Reshaping a nanobody against the KH-like domain of Der

The target, the KH-like domain of the Helicobacter pylori GTPase Der: KRIPTSLLNSVINQATQKHPLPSDGGKLVKVYYATQFATKPPQISLIMNRPKALHFSYKRYLINTLRKEFNFLGTPLILNAKDKK

The starting binder, a nanobody: QVQLVESGGGLVQAGGSLRLSCAVSGRTSDIILVGWFRQAPGKEREFVAGITWSGSNTYVADSAKGRFTISRDNAKNSVYLQMDSLKPEDTALYYCAALVPLSGSSAYFVNTKWYWGQGTQVTVSS

Predicted structure:
Amino acid sequence: KRIPTSLLNSVINQATQKHPLPSDGGKLVKVYYATQFATKPPQISLIMNRPKALHFSYKRYLINTLRKEFNFLGTPLILNAKDKK
Amino acid sequence: QVQLVESGGGLVQAGGSLRLSCAVSGRTSDIILVGWFRQAPGKEREFVAGITWSGSNTYVADSAKGRFTISRDNAKNSVYLQMDSLKPEDTALYYCAALVPLSGSSAYFVNTKWYWGQGTQVTVSS
């Protein structure tokens, strides 16, 4: 199953508004883009300024949000973060 | 404000190779990512591969993994898609696109826009 990219980014944007990303040592942690590059299993990459600041609990929150919004319940969903730079 | 010009498309036999080029110009300093997309007749435009403007990270769709390689030449502001082991289902109009941040971003998520090239046709015959 492939999610339309605009919809994926909208959901990630809304999720970060509802439950803000924790700062990293006083510095803002931002998401620049989300892309799905695989479907078996679904794999989504987030482009971030501070990917190592995507802690396990926040990653789990995003995964749960995506599963609910896109009907992936019971499906493995891989979410990773990569550096903008 | 960002301009992209694709080249390198053409007619090739199945199993053959092509190298697509994307010349990127204009206000390039803010580019996050340059990607290749493709659209076959009657189908939706789909992501093929992408590379961060720094060159540090690449992304390749499942359909192209192991066959297509994306790379960047920093000196020329060019992005390349090396396509090997081409199949008839790879036939499509291939677009280069640059992802650029917009003003009005939130503290946690950056609003972005794609700038698109005009496309280059790739046709793979059996």

The site spanned a target helix (N9 to Q17), the following loop, neighbouring strands and the tail (K82 to K85). The binder's CDR3 lay along the helix, the loop and the strand at Y32 and Y33, while CDR2 met the tail. Numbering is sequential along each chain, not by an antibody scheme.

Every structure and binding outcome here was computed, not measured. Each round swapped binder residues in the best design so far, the baseline.

Round 1 made S56->K and A107->T. S56 had hydrogen-bonded to the backbone of target K85, and A107 had grazed target L28, V29 and K30. With these swaps, the binder was predicted to bind more avidly, and it became the baseline. K56 rested against K85, while T107 and binder Y108 both met L28. Better cover of that leucine may have outweighed the loss of hydrogen bonds at binder positions 56 and 62.

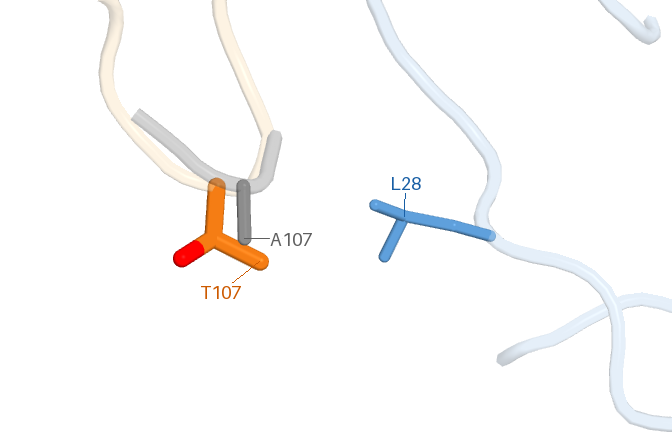
A107->T beside target L28, with the old side chain gray, the new one orange and target residues blue. The close-ups each come from a single predicted structure, whose polar contacts are dashed; only those that persist from model to model count as bonds in the text.

Round 2 tried S106->T and T107->W. S106 now only brushed target N13 and Q17, and T107 leaned on L28. The predicted verdict was weaker binding, so the baseline stayed. T106 hydrogen-bonded to Q17, W107 kept L28, and binder Y59 and D62 gained contacts, leaving the decline without an obvious explanation.

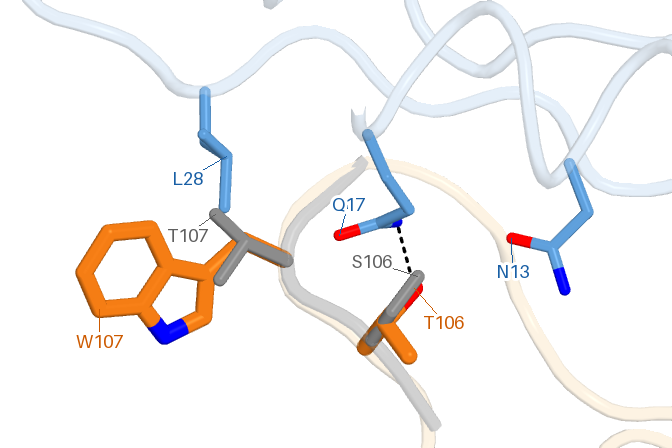
S106->T and T107->W with target N13, Q17 and L28.

Round 3 paired Y108->V with V110->W. Y108 had covered target P20, L21 and L28, V110 had lain against K30 and Y32, and both made backbone hydrogen bonds with target V31. The variant was expected to grip far more loosely and was dropped. It had no reliable pose. Valine may have been too short for the loop, or tryptophan too bulky beside the paired backbones.

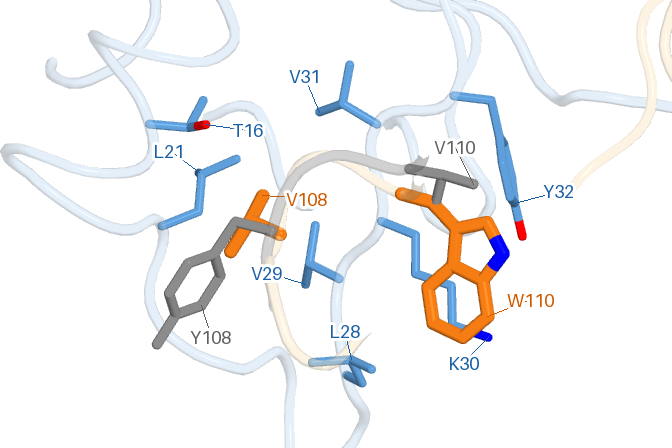
Y108->V and V110->W near target L21, L28, V31 and Y32.

Round 4 made L99->I and S106->L. L99 had sat against target Y33, and S106 at the edge of N13 and Q17. Predicted binding suffered badly, and the baseline held. No convincing complex emerged. Isoleucine's earlier branching may have fitted poorly, or leucine may have been ill suited to the helix's amides.

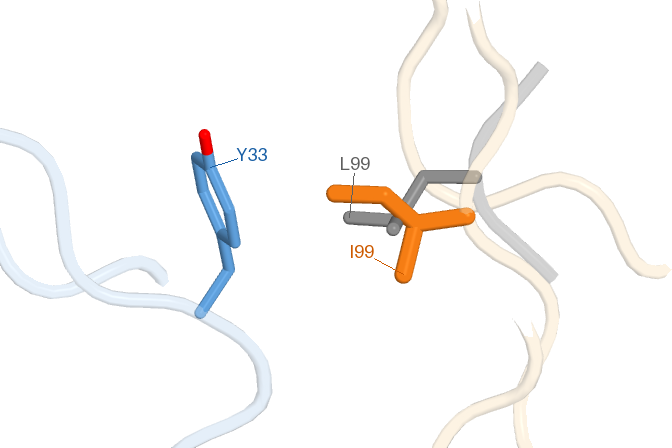
L99->I beside target Y33.

Round 5 tested Y108->K and V110->I, at the residues flanking target V31 and touching L21 and Y32, respectively. The computed outcome was strongly negative, and neither swap was kept. The binder's placement was uncertain. Trading a ring for a charge on a hydrophobic patch was the harsher change, though isoleucine could not be cleared.

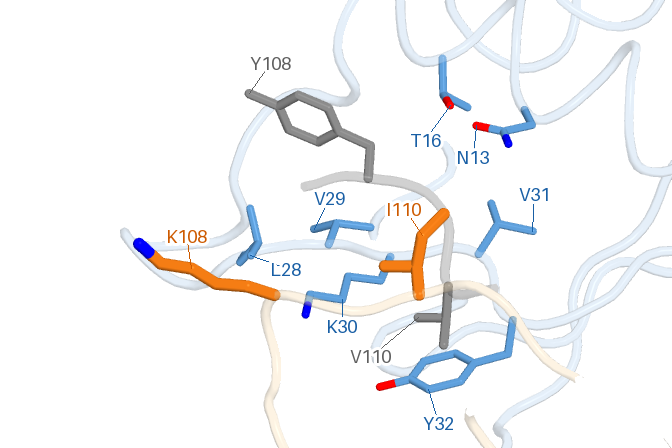
Y108->K and V110->I, overlaid on the earlier pose, near target L28, K30, V31 and Y32.

Round 6 combined I32->V, K56->P, S106->N and T107->P. Binder I32 had touched target Y32, K56 had touched K85, S106 had skimmed the helix, and T107 had met L28. This binder was predicted to bind more avidly and became the baseline. V32 kept Y32, and the prolines made only faint contact. N106 hydrogen-bonded to target T16 and to N13's side chain and backbone, and rested on Q17. Its amide plausibly suited this polar face, and the prolines may have stiffened their loops, but no swap was isolated.

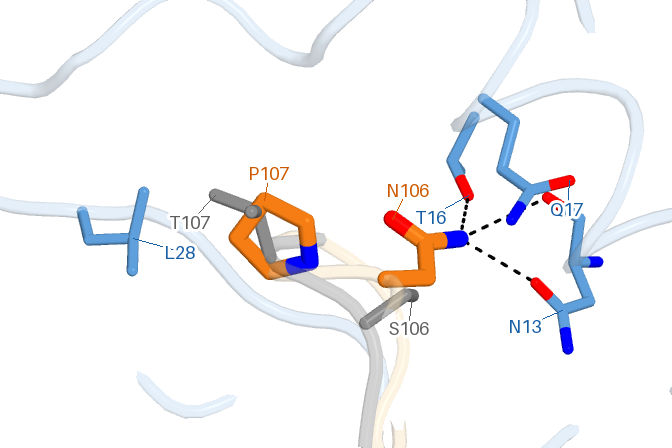
S106->N and T107->P with target N13, T16, Q17 and L28.

Round 7 made L33->Q and V110->G. Binder L33 had contacted target I47, and V110 had spanned K30 to Y32. The predicted verdict was much worse, and the pair was discarded. No dependable pose remained. Glutamine made a hydrophobic contact polar, while glycine removed a side chain and probably loosened the backbone.

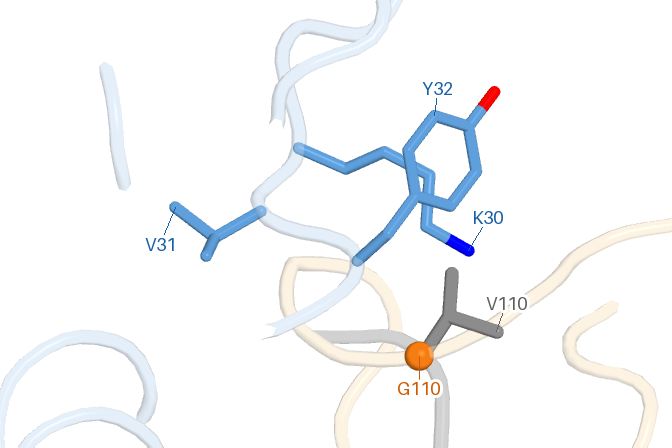
V110->G with target K30, V31 and Y32.

Round 8 brought G104->S, N106->S, P107->S and F109->V. G104 had no lasting contact, N106 bonded to the helix, P107 grazed target L28 and K30, and F109 nestled among N9, I12, N13 and V31. The expected grip was far looser, so the baseline stood. The complex could not be placed with confidence. Earlier baselines had accommodated S106, making the loss of F109's ring a likelier suspect.

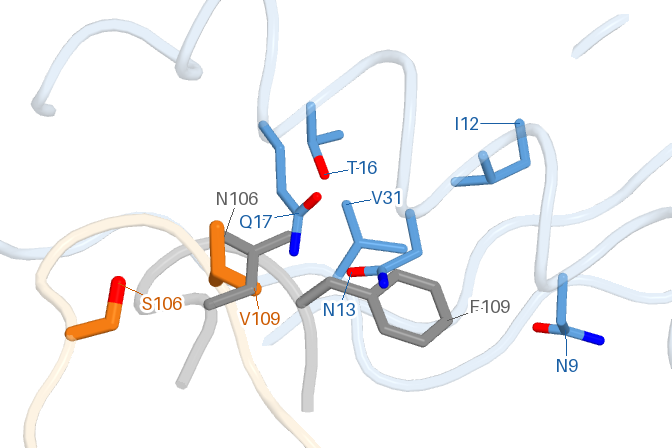
F109->V and N106->S with target N9, I12, N13, T16, Q17 and V31.

Round 9 made S54->T, G55->D, P56->Y and L99->M. S54 had rested on target K85, G55 and P56 had brushed it, and L99 had met Y33. Modelled binding fell steeply, and all four were set aside. With no trustworthy pose, the cause was unclear, although three larger residues may have distorted the CDR2 turn.

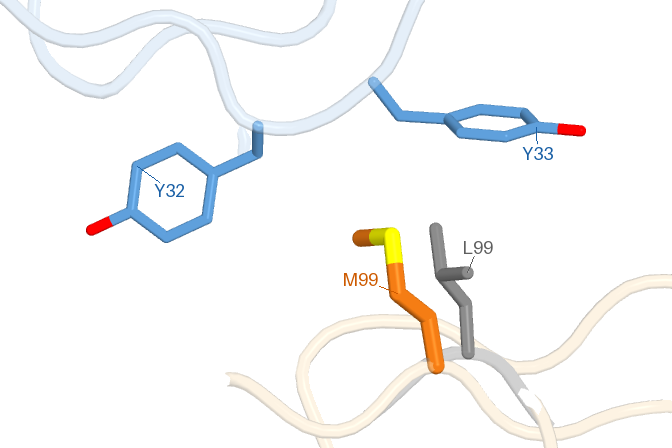
L99->M near target Y32 and Y33.

Round 10 tried N57->L and V110->P. N57 had hydrogen-bonded to the backbone of target D83 and K85, and V110 to that of V31. The computed result was sharply negative, leaving the baseline unchanged. No settled pose was found. Leucine's side chain cannot hydrogen-bond and proline lacks a backbone NH, so either could have broken an anchor.

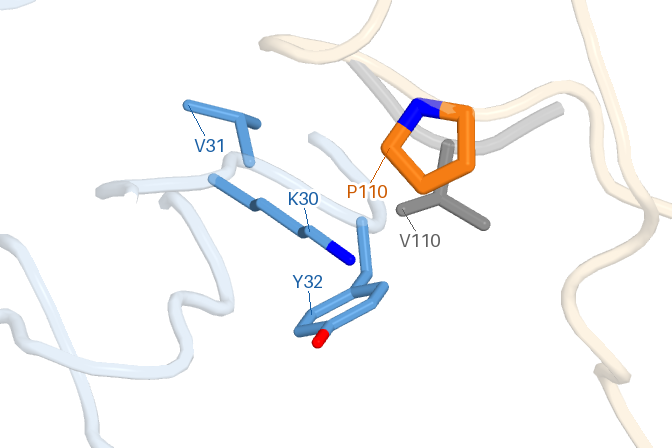
V110->P with target K30, V31 and Y32.

Round 11 made F109->I and T112->S. F109 had bridged the target's helix and V31, while T112 barely reached Y32 and Y33. The binder was predicted to bind much less avidly and was not kept. Its position was again unresolved. Isoleucine, though hydrophobic, probably could not fill the space of the flat ring.

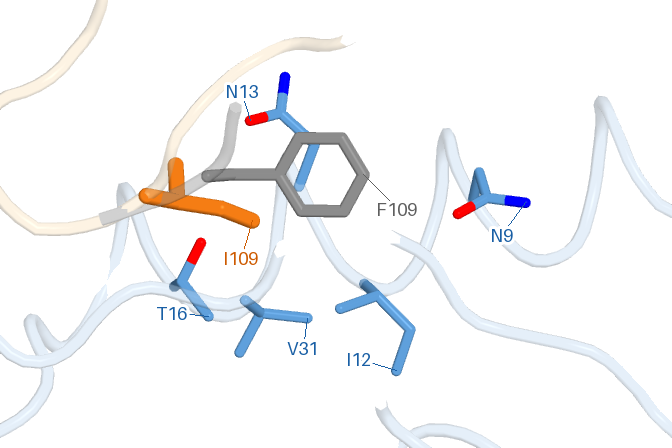
F109->I among target N9, I12, N13, T16 and V31.

Round 12 paired S54->P with N57->K. S54 had touched target K85, and N57 had bonded to the tail's backbone. The predicted verdict was far poorer binding, and the baseline remained. There was no credible pose. The new lysine may have been repelled by target K82, K84 and K85, or proline may have strained the turn.

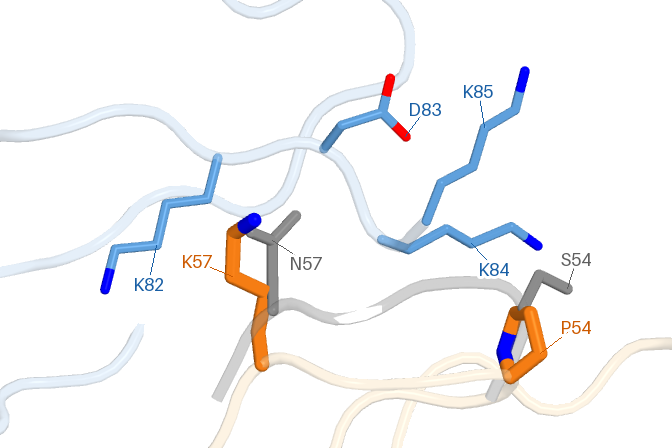
S54->P and N57->K with target K82, D83, K84 and K85.

Round 13 made L99->A and V110->G, where the old side chains had met target Y33 and Y32, respectively. A far looser grip was expected, and both swaps were dropped. The model gave no firm placement. Both removed hydrophobic surface, probably leaving those tyrosines poorly covered.

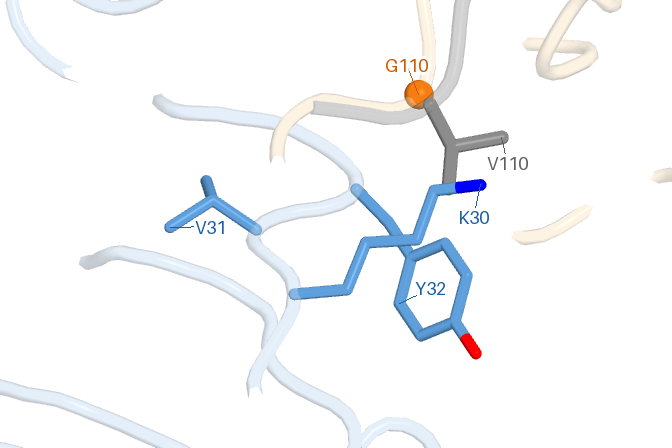
V110->G beside target K30, V31 and Y32.

Round 14 tested G55->S and P107->A. G55 had only skimmed target K85, and P107 had skimmed L28 and K30. Predicted binding suffered heavily, so the baseline held. No reliable pose formed, which such light contacts did not explain. Since the starting binder had accommodated A107, the CDR2 turn may have needed glycine's backbone freedom.

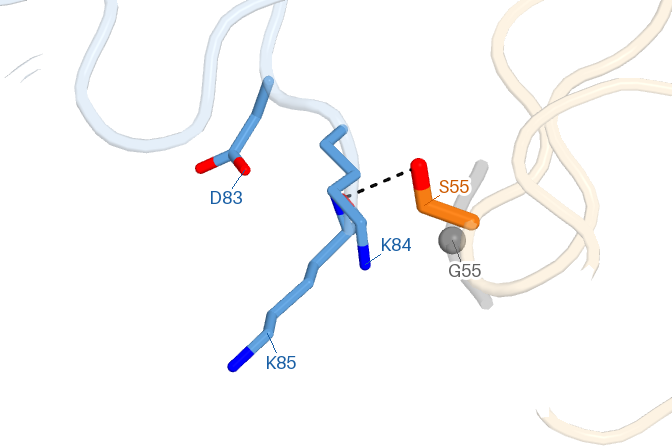
G55->S near target D83, K84 and K85.

Round 15 made Y59->L and N111->Q. Y59 had lain on target S45, I47 and K82, and N111 had grazed N13. The computed outcome was strongly positive, and this became the baseline. L59 kept K82 and now met target F37, while Q111 made no steady contact. Binder L33 moved from target I47 to Y33, and N57 lost its bond to K85. A compact leucine may have seated the binder better on the strands, though an indirect effect of Q111 remained possible.

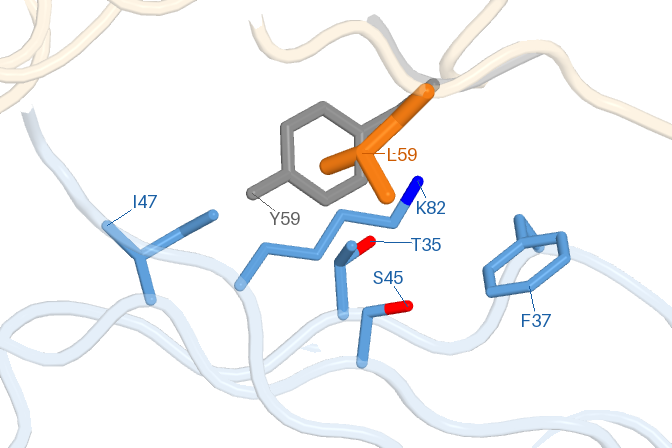
Y59->L with target T35, F37, S45, I47 and K82.

Round 16 tried P107->F and Y108->E. P107 had brushed target L28 and K30, and Y108 had covered P20, L21 and L28. The binder was predicted to bind far less avidly, and the swaps were rejected. F107 still hardly touched the target. E108 kept L21, L28 and the backbone bond to V31 but lost P20. Binder P101 gained target Y32, while N106 lost its bonds to N13 and T58 its bond to K82. A carboxylate was probably a poor partner for this hydrophobic patch.

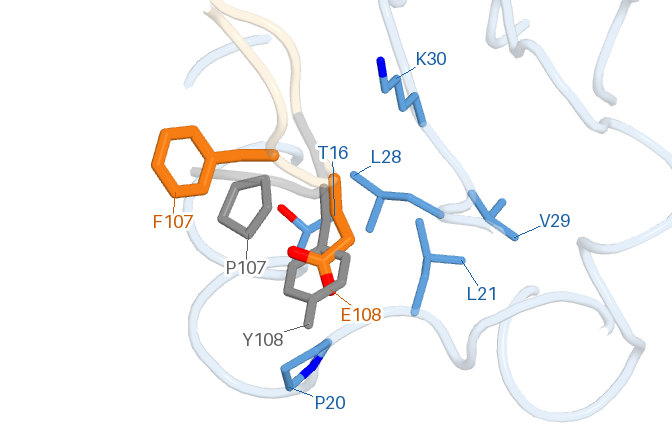
P107->F and Y108->E near target T16, P20, L21, L28 and K30.

The best design came from round 15 and carried I32->V, S56->P, Y59->L, S106->N, A107->P and N111->Q. Its interface was modelled with confidence, and its predicted binding was far better than the start's.

The final sequence: QVQLVESGGGLVQAGGSLRLSCAVSGRTSDIVLVGWFRQAPGKEREFVAGITWSGPNTLVADSAKGRFTISRDNAKNSVYLQMDSLKPEDTALYYCAALVPLSGSNPYFVQTKWYWGQGTQVTVSS

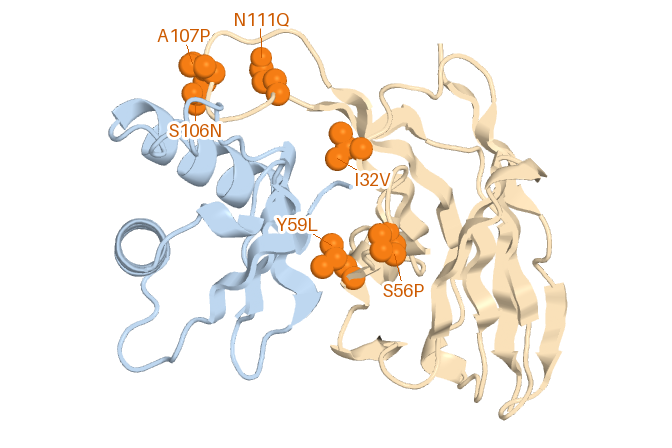
The final complex, target pale blue and binder pale orange, with side chains that differ from the start as orange spheres.

For this target, the predictions favor a CDR3 that pairs its backbone with target V31 and carries aromatic Y108 on the P20, L21 and L28 patch, aromatic F109 against the helix, and compact V110 beside K30 and Y32. They favor an amide at binder 106 for the helix's polar face, and leucines at 99 against target Y33 and 59 against F37. In CDR2, they favor a small S54, a glycine at 55 and N57 bonding to the tail's backbone.

They argue against charge at 108, smaller side chains at 109, glycine, proline or extra bulk at 110, and large rings at 107. Because swaps always came in groups, these preferences are inferences rather than separately tested effects.